Engineer: The target is a DUF721 domain-containing protein from Bacteroidota: MRKEHIQPIGDILKEYLKVFRLQSKIDETTLITSWKQVLGPSINSYTRDLSIRNKILYVSLTSSALRNELMLMRTRLIKELNDVVGTDVIEDIKFR

The starting binder is a nanobody: QVQLVESGGGLVQPGGSLRLSCAASGSTFRRYIEGWYRQAPGEQRESVASMNLFGFADYADSVKGRFTISRDNAKNTVALQMNSLKPEDTAVYYCHADSWRNGREIDYWGQGTQVTVSS

Co-folded model of the target and the binder:
Amino acid sequence: MRKEHIQPIGDILKEYLKVFRLQSKIDETTLITSWKQVLGPSINSYTRDLSIRNKILYVSLTSSALRNELMLMRTRLIKELNDVVGTDVIEDIKFR
Amino acid sequence: QVQLVESGGGLVQPGGSLRLSCAASGSTFRRYIEGWYRQAPGEQRESVASMNLFGFADYADSVKGRFTISRDNAKNTVALQMNSLKPEDTAVYYCHADSWRNGREIDYWGQGTQVTVSS
């Protein structure tokens, strides 16, 4: 019978944190890739860049009129984008 | 077990109007893009009008200014008001919903309703 290795508690915690961190990055990617789906093809065509840093979604748009309209509904955008993923991925959106 | 059911199709004279309605029923799902596609015999299915959760609408160039999409969230319906109809608008019109759930994209389609514009 093979002798099983005993993992120190610290190693178990490191592995748990690695999985949690990977899931967080997956959630961020899911939110970003869902943008076209949530906003539709027209708004997506005006979107130059999307990135997430420190729970803030940064959105770069090619239309200042569209940017102003989306700024008025920022709270709703945050809610609906997080709902697509099923977790609170972002806390704020900043338009550039 | 989600069903989309269209209604309101029919025969109408050129210049006339029709209002299509699409009701969603069955298991709960969140619809992020709702809209209408159409397909004439021998042609590819094309997008006609769509609306996102926030009320932004997109229209095909051929129908812009004549068709209006609207949504009634309380009744869980989406409608297409079609004015100034032309013979080239003749097609089967399909209700469509694009959903996103736990990282998965899901498309739902109705059975279609015939719209015929003829004198």

Where do they meet?

Analyst: At a mostly helical site. The target offers hydrophobic side chains, including Val38, Leu39, Ile43, Leu70, Met73 and Val84, alongside polar Gln37 and Ser42 and charged Arg76, Lys79, Glu80 and Asp83. All three CDRs take part. Numbering is sequential along each chain, without an antibody scheme. Structures and binding effects here are all computed, not measured. Each step is compared with the template, the best design so far.

Engineer: What does Y32R in CDR1 do?

Analyst: The modelled interface deteriorates. The binder's Tyr32 lies against target Val38 and Val84. Arginine trades that for a salt bridge and backbone hydrogen bond with target Glu80, while binder Trp100 loses target Ser34. The polar gains apparently cannot replace the hydrophobic cover.

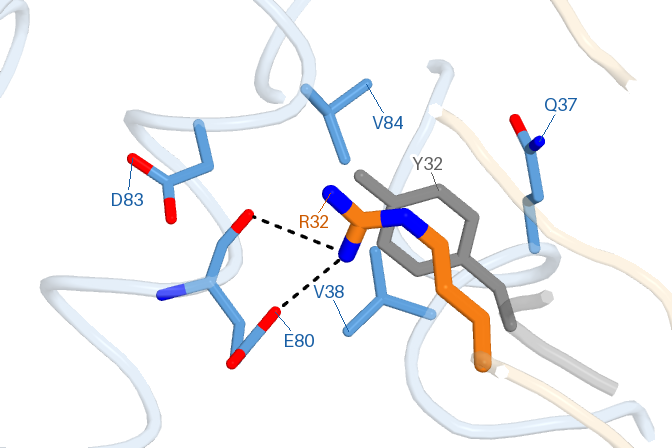
Y32R, with the old side chain gray, the new one orange, and target Val38, Glu80 and Val84 among the blue residues. Each close-up shows one of several predicted models, with close polar atoms joined by dashes; only those that persist from model to model count as bonds in the text.

Engineer: And F54V in CDR2 with N102E in CDR3?

Analyst: Together they make the modelled interface deteriorate, with no reliable pose. Binder Phe54 spans target Leu39, Met73, Arg76, Leu77 and Glu80, whereas Asn102 only grazes target Val84. Losing the ring is the likelier cause, but this step cannot separate them.

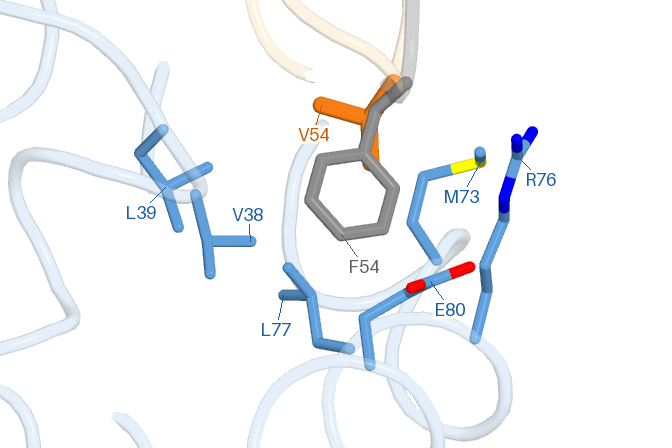
F54V with target Leu39, Met73, Arg76 and Leu77.

Engineer: What about Y32K?

Analyst: Again the modelled interface deteriorates. Lysine pairs with target Glu80 but abandons both valines. Binder Glu105 gains a hydrogen bond to target Gln37, and Trp100 loses target Ser34. This position seems to prefer a ring to a positive charge.

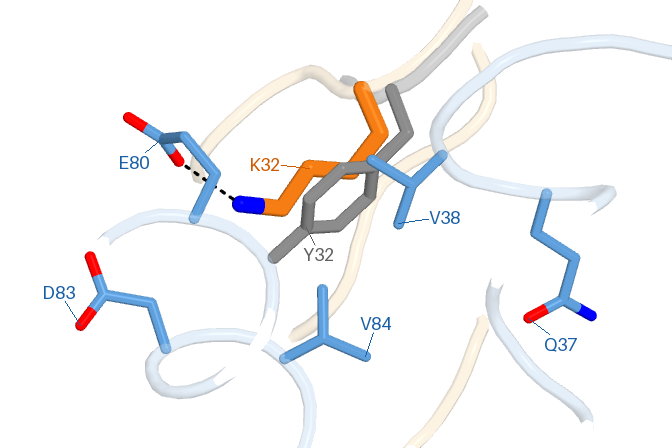
Y32K beside target Val38, Glu80 and Val84.

Engineer: How do N52V in CDR2 and D98L in CDR3 fare together?

Analyst: The modelled interface deteriorates sharply, and the binder's placement becomes uncertain. Its Asn52 touches target Leu39 and hydrogen-bonds to that backbone, which valine's side chain cannot do. Binder Asp98 only brushes target Gln37, but either mutation could contribute.

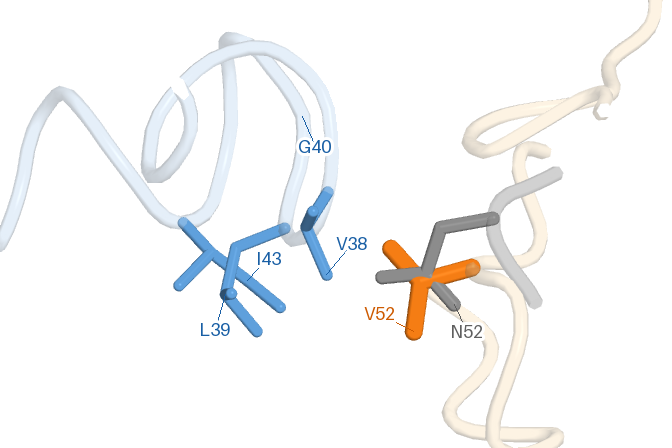
N52V near target Val38, Leu39 and Gly40.

Engineer: And N52T alone?

Analyst: The modelled interface deteriorates, without a dependable pose. Threonine has a hydroxyl, but its shorter, branched side chain may not reach the backbone of target Leu39 as asparagine does.

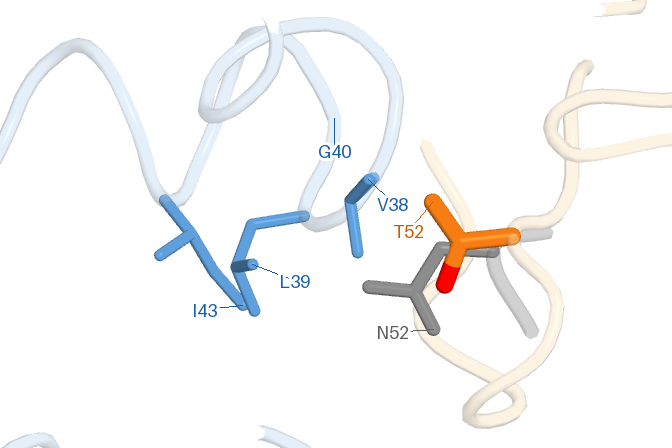
N52T with target Leu39 and Ile43.

Engineer: What does N52L give?

Analyst: A large deterioration of the modelled interface, again with no trustworthy placement. Leucine is about asparagine's size but lacks its amide, suggesting that the bond to target Leu39 matters more than filling space.

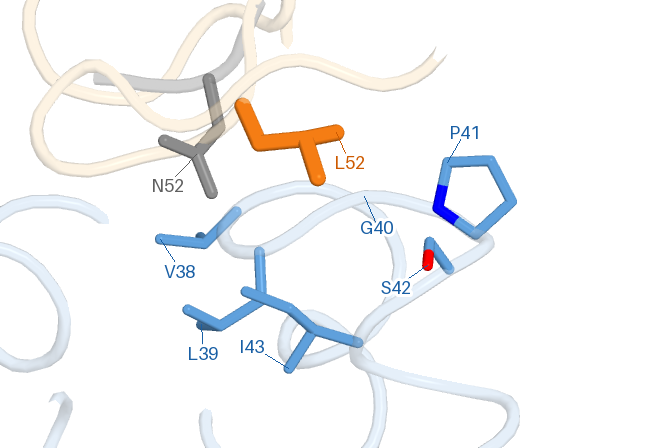
N52L laid onto the earlier design's pose, near target Leu39, Gly40 and Ile43.

Engineer: What happens with F56E in CDR2?

Analyst: The modelled interface deteriorates greatly, leaving the pose unresolved. Binder Phe56 rests against target Ile43, Glu69, Leu70 and Met73. Glutamate would bring a charge into this largely oily patch, beside another acid, which plausibly explains the loss.

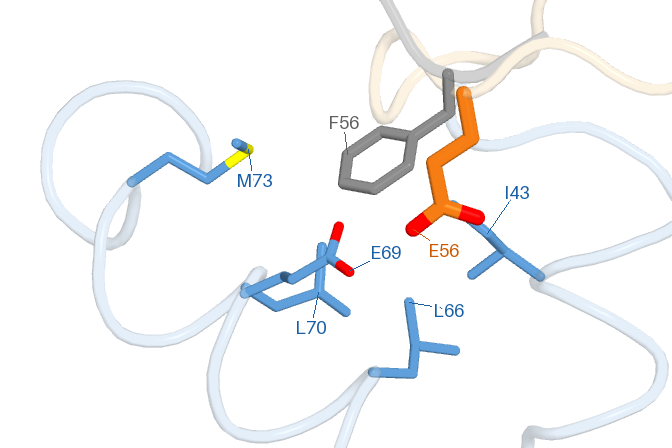
F56E laid onto the earlier design's pose, with target Ile43, Glu69, Leu70 and Met73.

Engineer: And R30K in CDR1?

Analyst: The modelled interface improves, and this becomes the template. Binder Arg30 forms a salt bridge with target Glu80; lysine pairs with both Glu80 and Asp83. The like charge of target Lys79 remains close, so the gain probably comes from engaging the acids better.

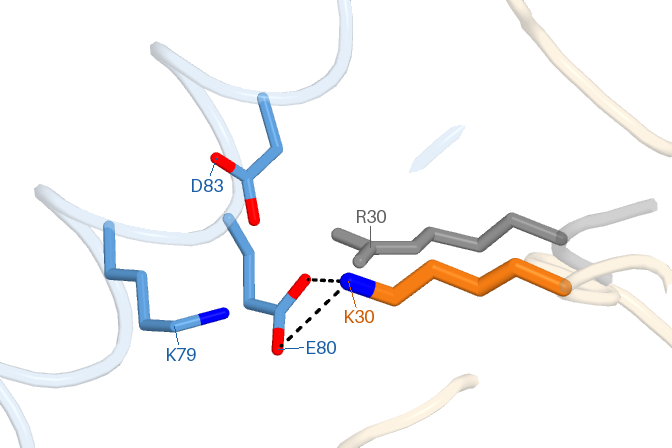
R30K beside target Lys79, Glu80 and Asp83.

Engineer: What about I33R, also in CDR1?

Analyst: Here the modelled interface improves greatly, so Arg33 joins Lys30 in the template. Isoleucine touches only target Gln37. Arginine hydrogen-bonds to that residue's backbone and extends over target Val38 and Gly40, while binder Trp100 also picks up Val38. With no salt bridge involved, reach and a polar tip seem to be the assets.

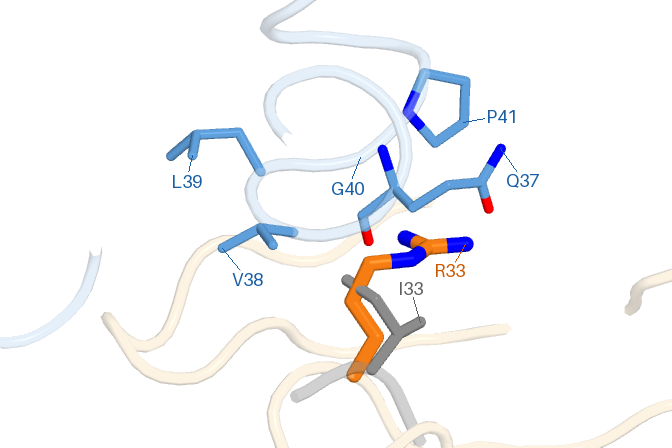
I33R with target Gln37, Val38 and Gly40.

Engineer: Then R33N?

Analyst: The modelled interface deteriorates steeply. Asparagine keeps the backbone bond to target Gln37 but loses arginine's packing. Binder Asp58 loses its touch on target Pro41 and its bond to Ser42's backbone, and target Val38 meets binder Phe54 instead of Trp100. The Gln37 bond alone appears insufficient.

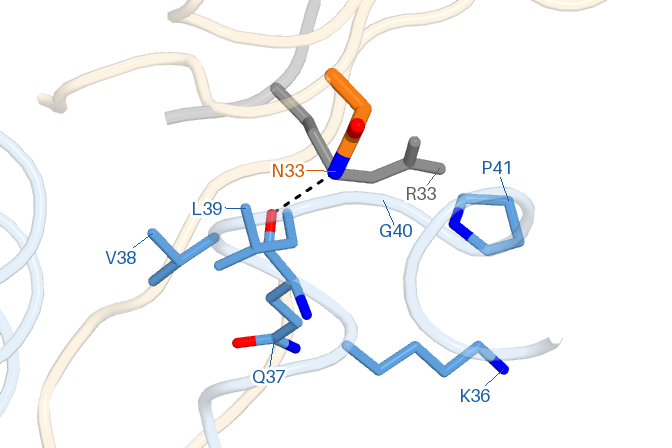
R33N near target Gln37, Val38, Gly40 and Pro41.

Engineer: What does N102R do?

Analyst: The modelled interface is essentially unchanged, and the template stays. Binder Asn102 skims target Val84, Val85 and Gly86; arginine skims just the valines. Binder Tyr32 gains contact with target Glu80, to no evident benefit. Position 102 looks peripheral.

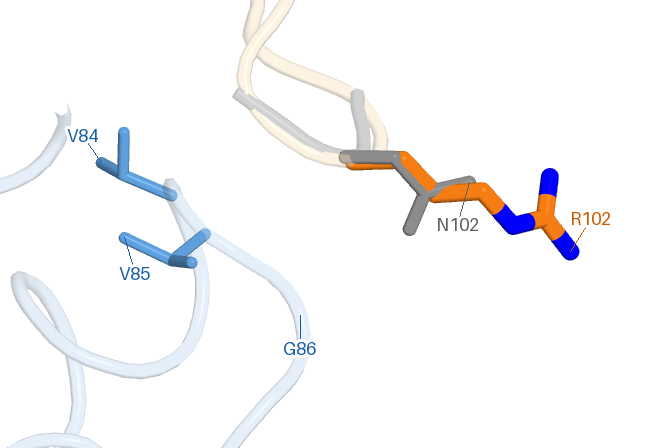
N102R beside target Val84, Val85 and Gly86.

Engineer: And L53I in CDR2 with E105Q in CDR3?

Analyst: With this pair the modelled interface improves, and both enter the template. Binder Ile53, like leucine, touches target Glu80 and bonds through its backbone to target Arg76. Gln105, like glutamate, hardly reaches target Gln37. Binder Tyr32 gains target Glu80, but that also happens in the neutral N102R step. The contacts don't explain the gain, and neither mutation can be credited alone.

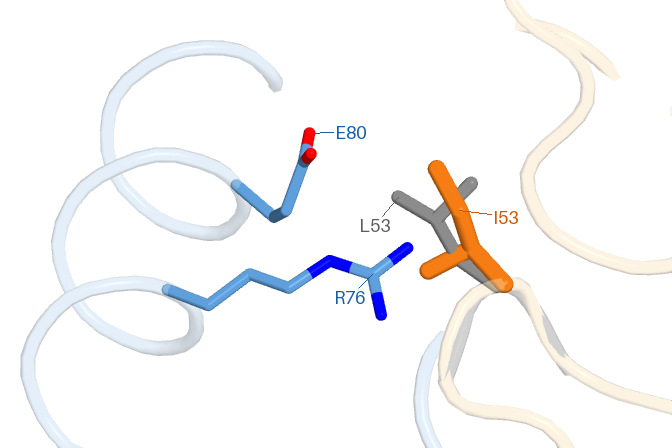
L53I with target Arg76 and Glu80.

Engineer: How does D58L in CDR2 fare?

Analyst: The modelled interface deteriorates badly. Leucine still meets target Pro41 and Ser42 but cannot make aspartate's hydrogen bond to the Ser42 backbone. Leaving that backbone group unpaired is the likely cost.

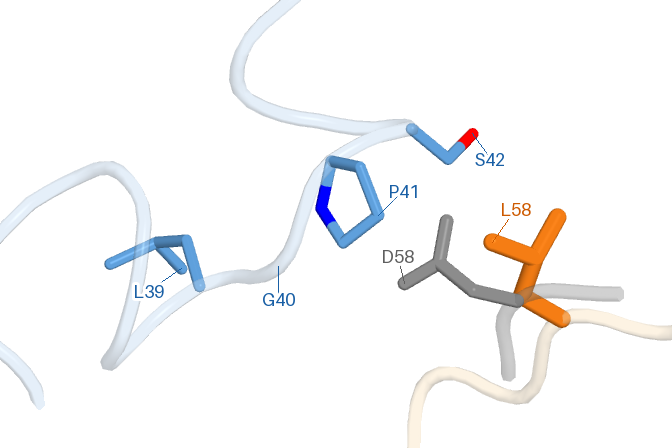
D58L near target Pro41 and Ser42.

Engineer: What about D58S with G103S in CDR3?

Analyst: The modelled interface deteriorates. Binder Ser58 preserves aspartate's contacts and backbone bond, and Ser103 keeps glycine's backbone-to-backbone bond with target Val84. However, binder Arg33 loses its packing against target Gln37 and Val38. That may be the cost, though which mutation causes it is unclear.

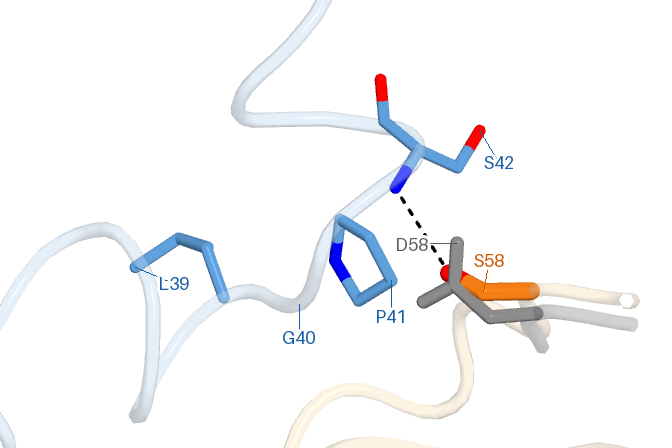
D58S with target Gly40, Pro41 and Ser42.

Engineer: And W100T in CDR3?

Analyst: It makes the modelled interface deteriorate. The binder's tryptophan covers target Ser34, Gln37, Val38 and Val84, while threonine reaches only Val84. A broad ring presumably suits this spread-out surface.

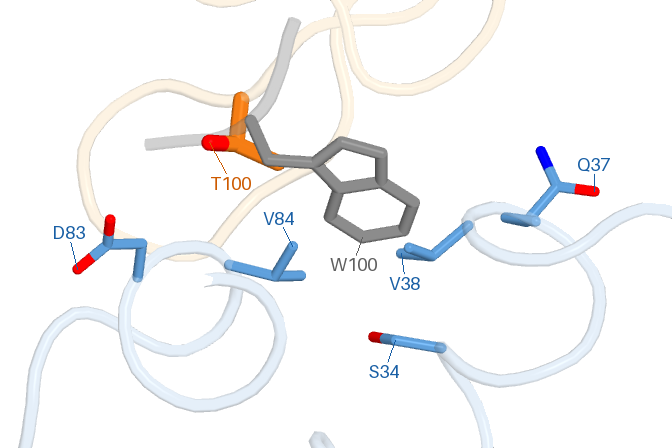
W100T with target Ser34, Gln37, Val38 and Val84.

Engineer: What does F54A give?

Analyst: The modelled interface deteriorates severely. Of the target residues around phenylalanine, alanine retains only Met73. Binder Ile53 picks up target Val38 and Leu39, but binder Tyr32 loses target Val38 and Glu80, and Arg33 loses target Gln37. This isolates position 54 and suggests that its ring also steadies CDR1.

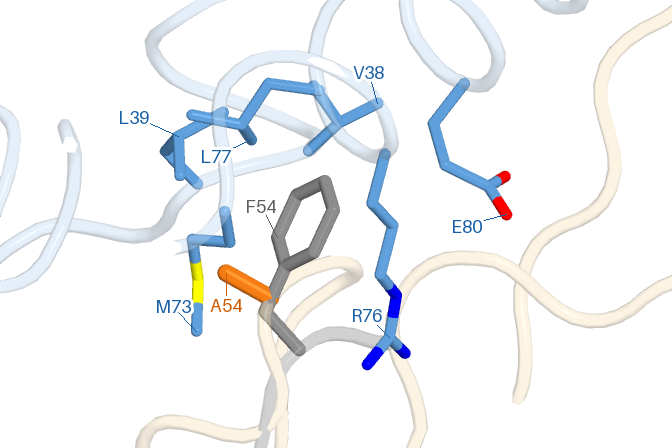
F54A with target Leu39, Met73, Arg76, Leu77 and Glu80.

Engineer: And N52A?

Analyst: The modelled interface deteriorates. Alanine still touches target Leu39 but loses the backbone bond. Binder Arg33 takes up a bond to that backbone, and binder Phe54 and Phe56 gain target Val38 and Leu39, respectively, while Trp100 loses Val38. A small residue may leave room for partial compensation.

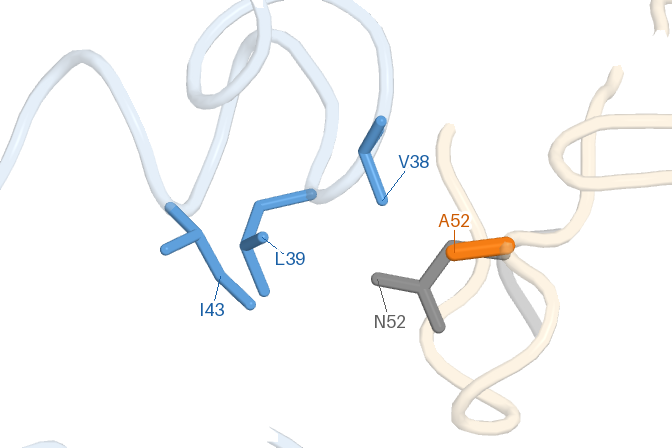
N52A near target Val38, Leu39 and Ile43.

Engineer: Which design comes out best overall?

Analyst: The template carrying R30K, I33R, L53I and E105Q. Its modelled interface is greatly improved over the start, and its pose is confidently predicted. The sequence is: QVQLVESGGGLVQPGGSLRLSCAASGSTFKRYREGWYRQAPGEQRESVASMNIFGFADYADSVKGRFTISRDNAKNTVALQMNSLKPEDTAVYYCHADSWRNGRQIDYWGQGTQVTVSS

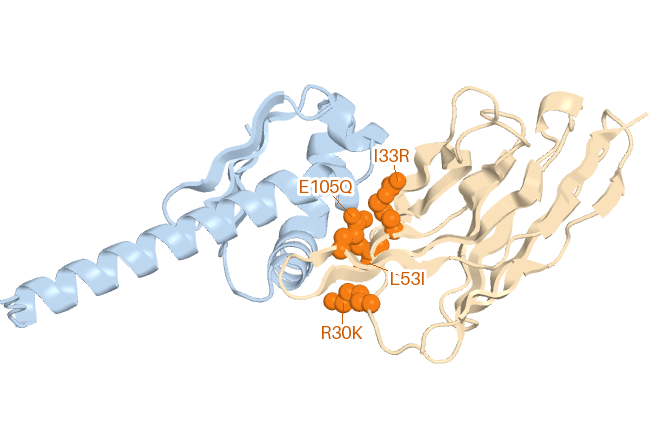
The final complex, with the target pale blue, the binder pale orange, and side chains that differ from the start as orange spheres.

Engineer: So what does this target want from a binder?

Analyst: The predictions favor aromatic rings over its hydrophobic patches: binder Phe54 against target Leu39, Met73 and Leu77, Phe56 against target Ile43 and Leu70, and Tyr32 and Trp100 over target Val38 and Val84. They favor short polar side chains at its exposed backbone, with binder Asn52 at target Leu39 and Asp58 at target Ser42.

In CDR1, they favor lysine at 30, facing target Glu80 and Asp83, and a long arginine at 33, lying along target Gln37, Val38 and Gly40, although its hydrogen bond is absent from the final model. Binder Ile53 and Gln105 are supported only as a pair, and position 102 tolerates arginine.

The predictions argue against shrinking binder positions 33, 54 or 100, putting a positive charge at 32 or a negative one at 56, replacing Asn52 even with threonine, or making 58 hydrophobic.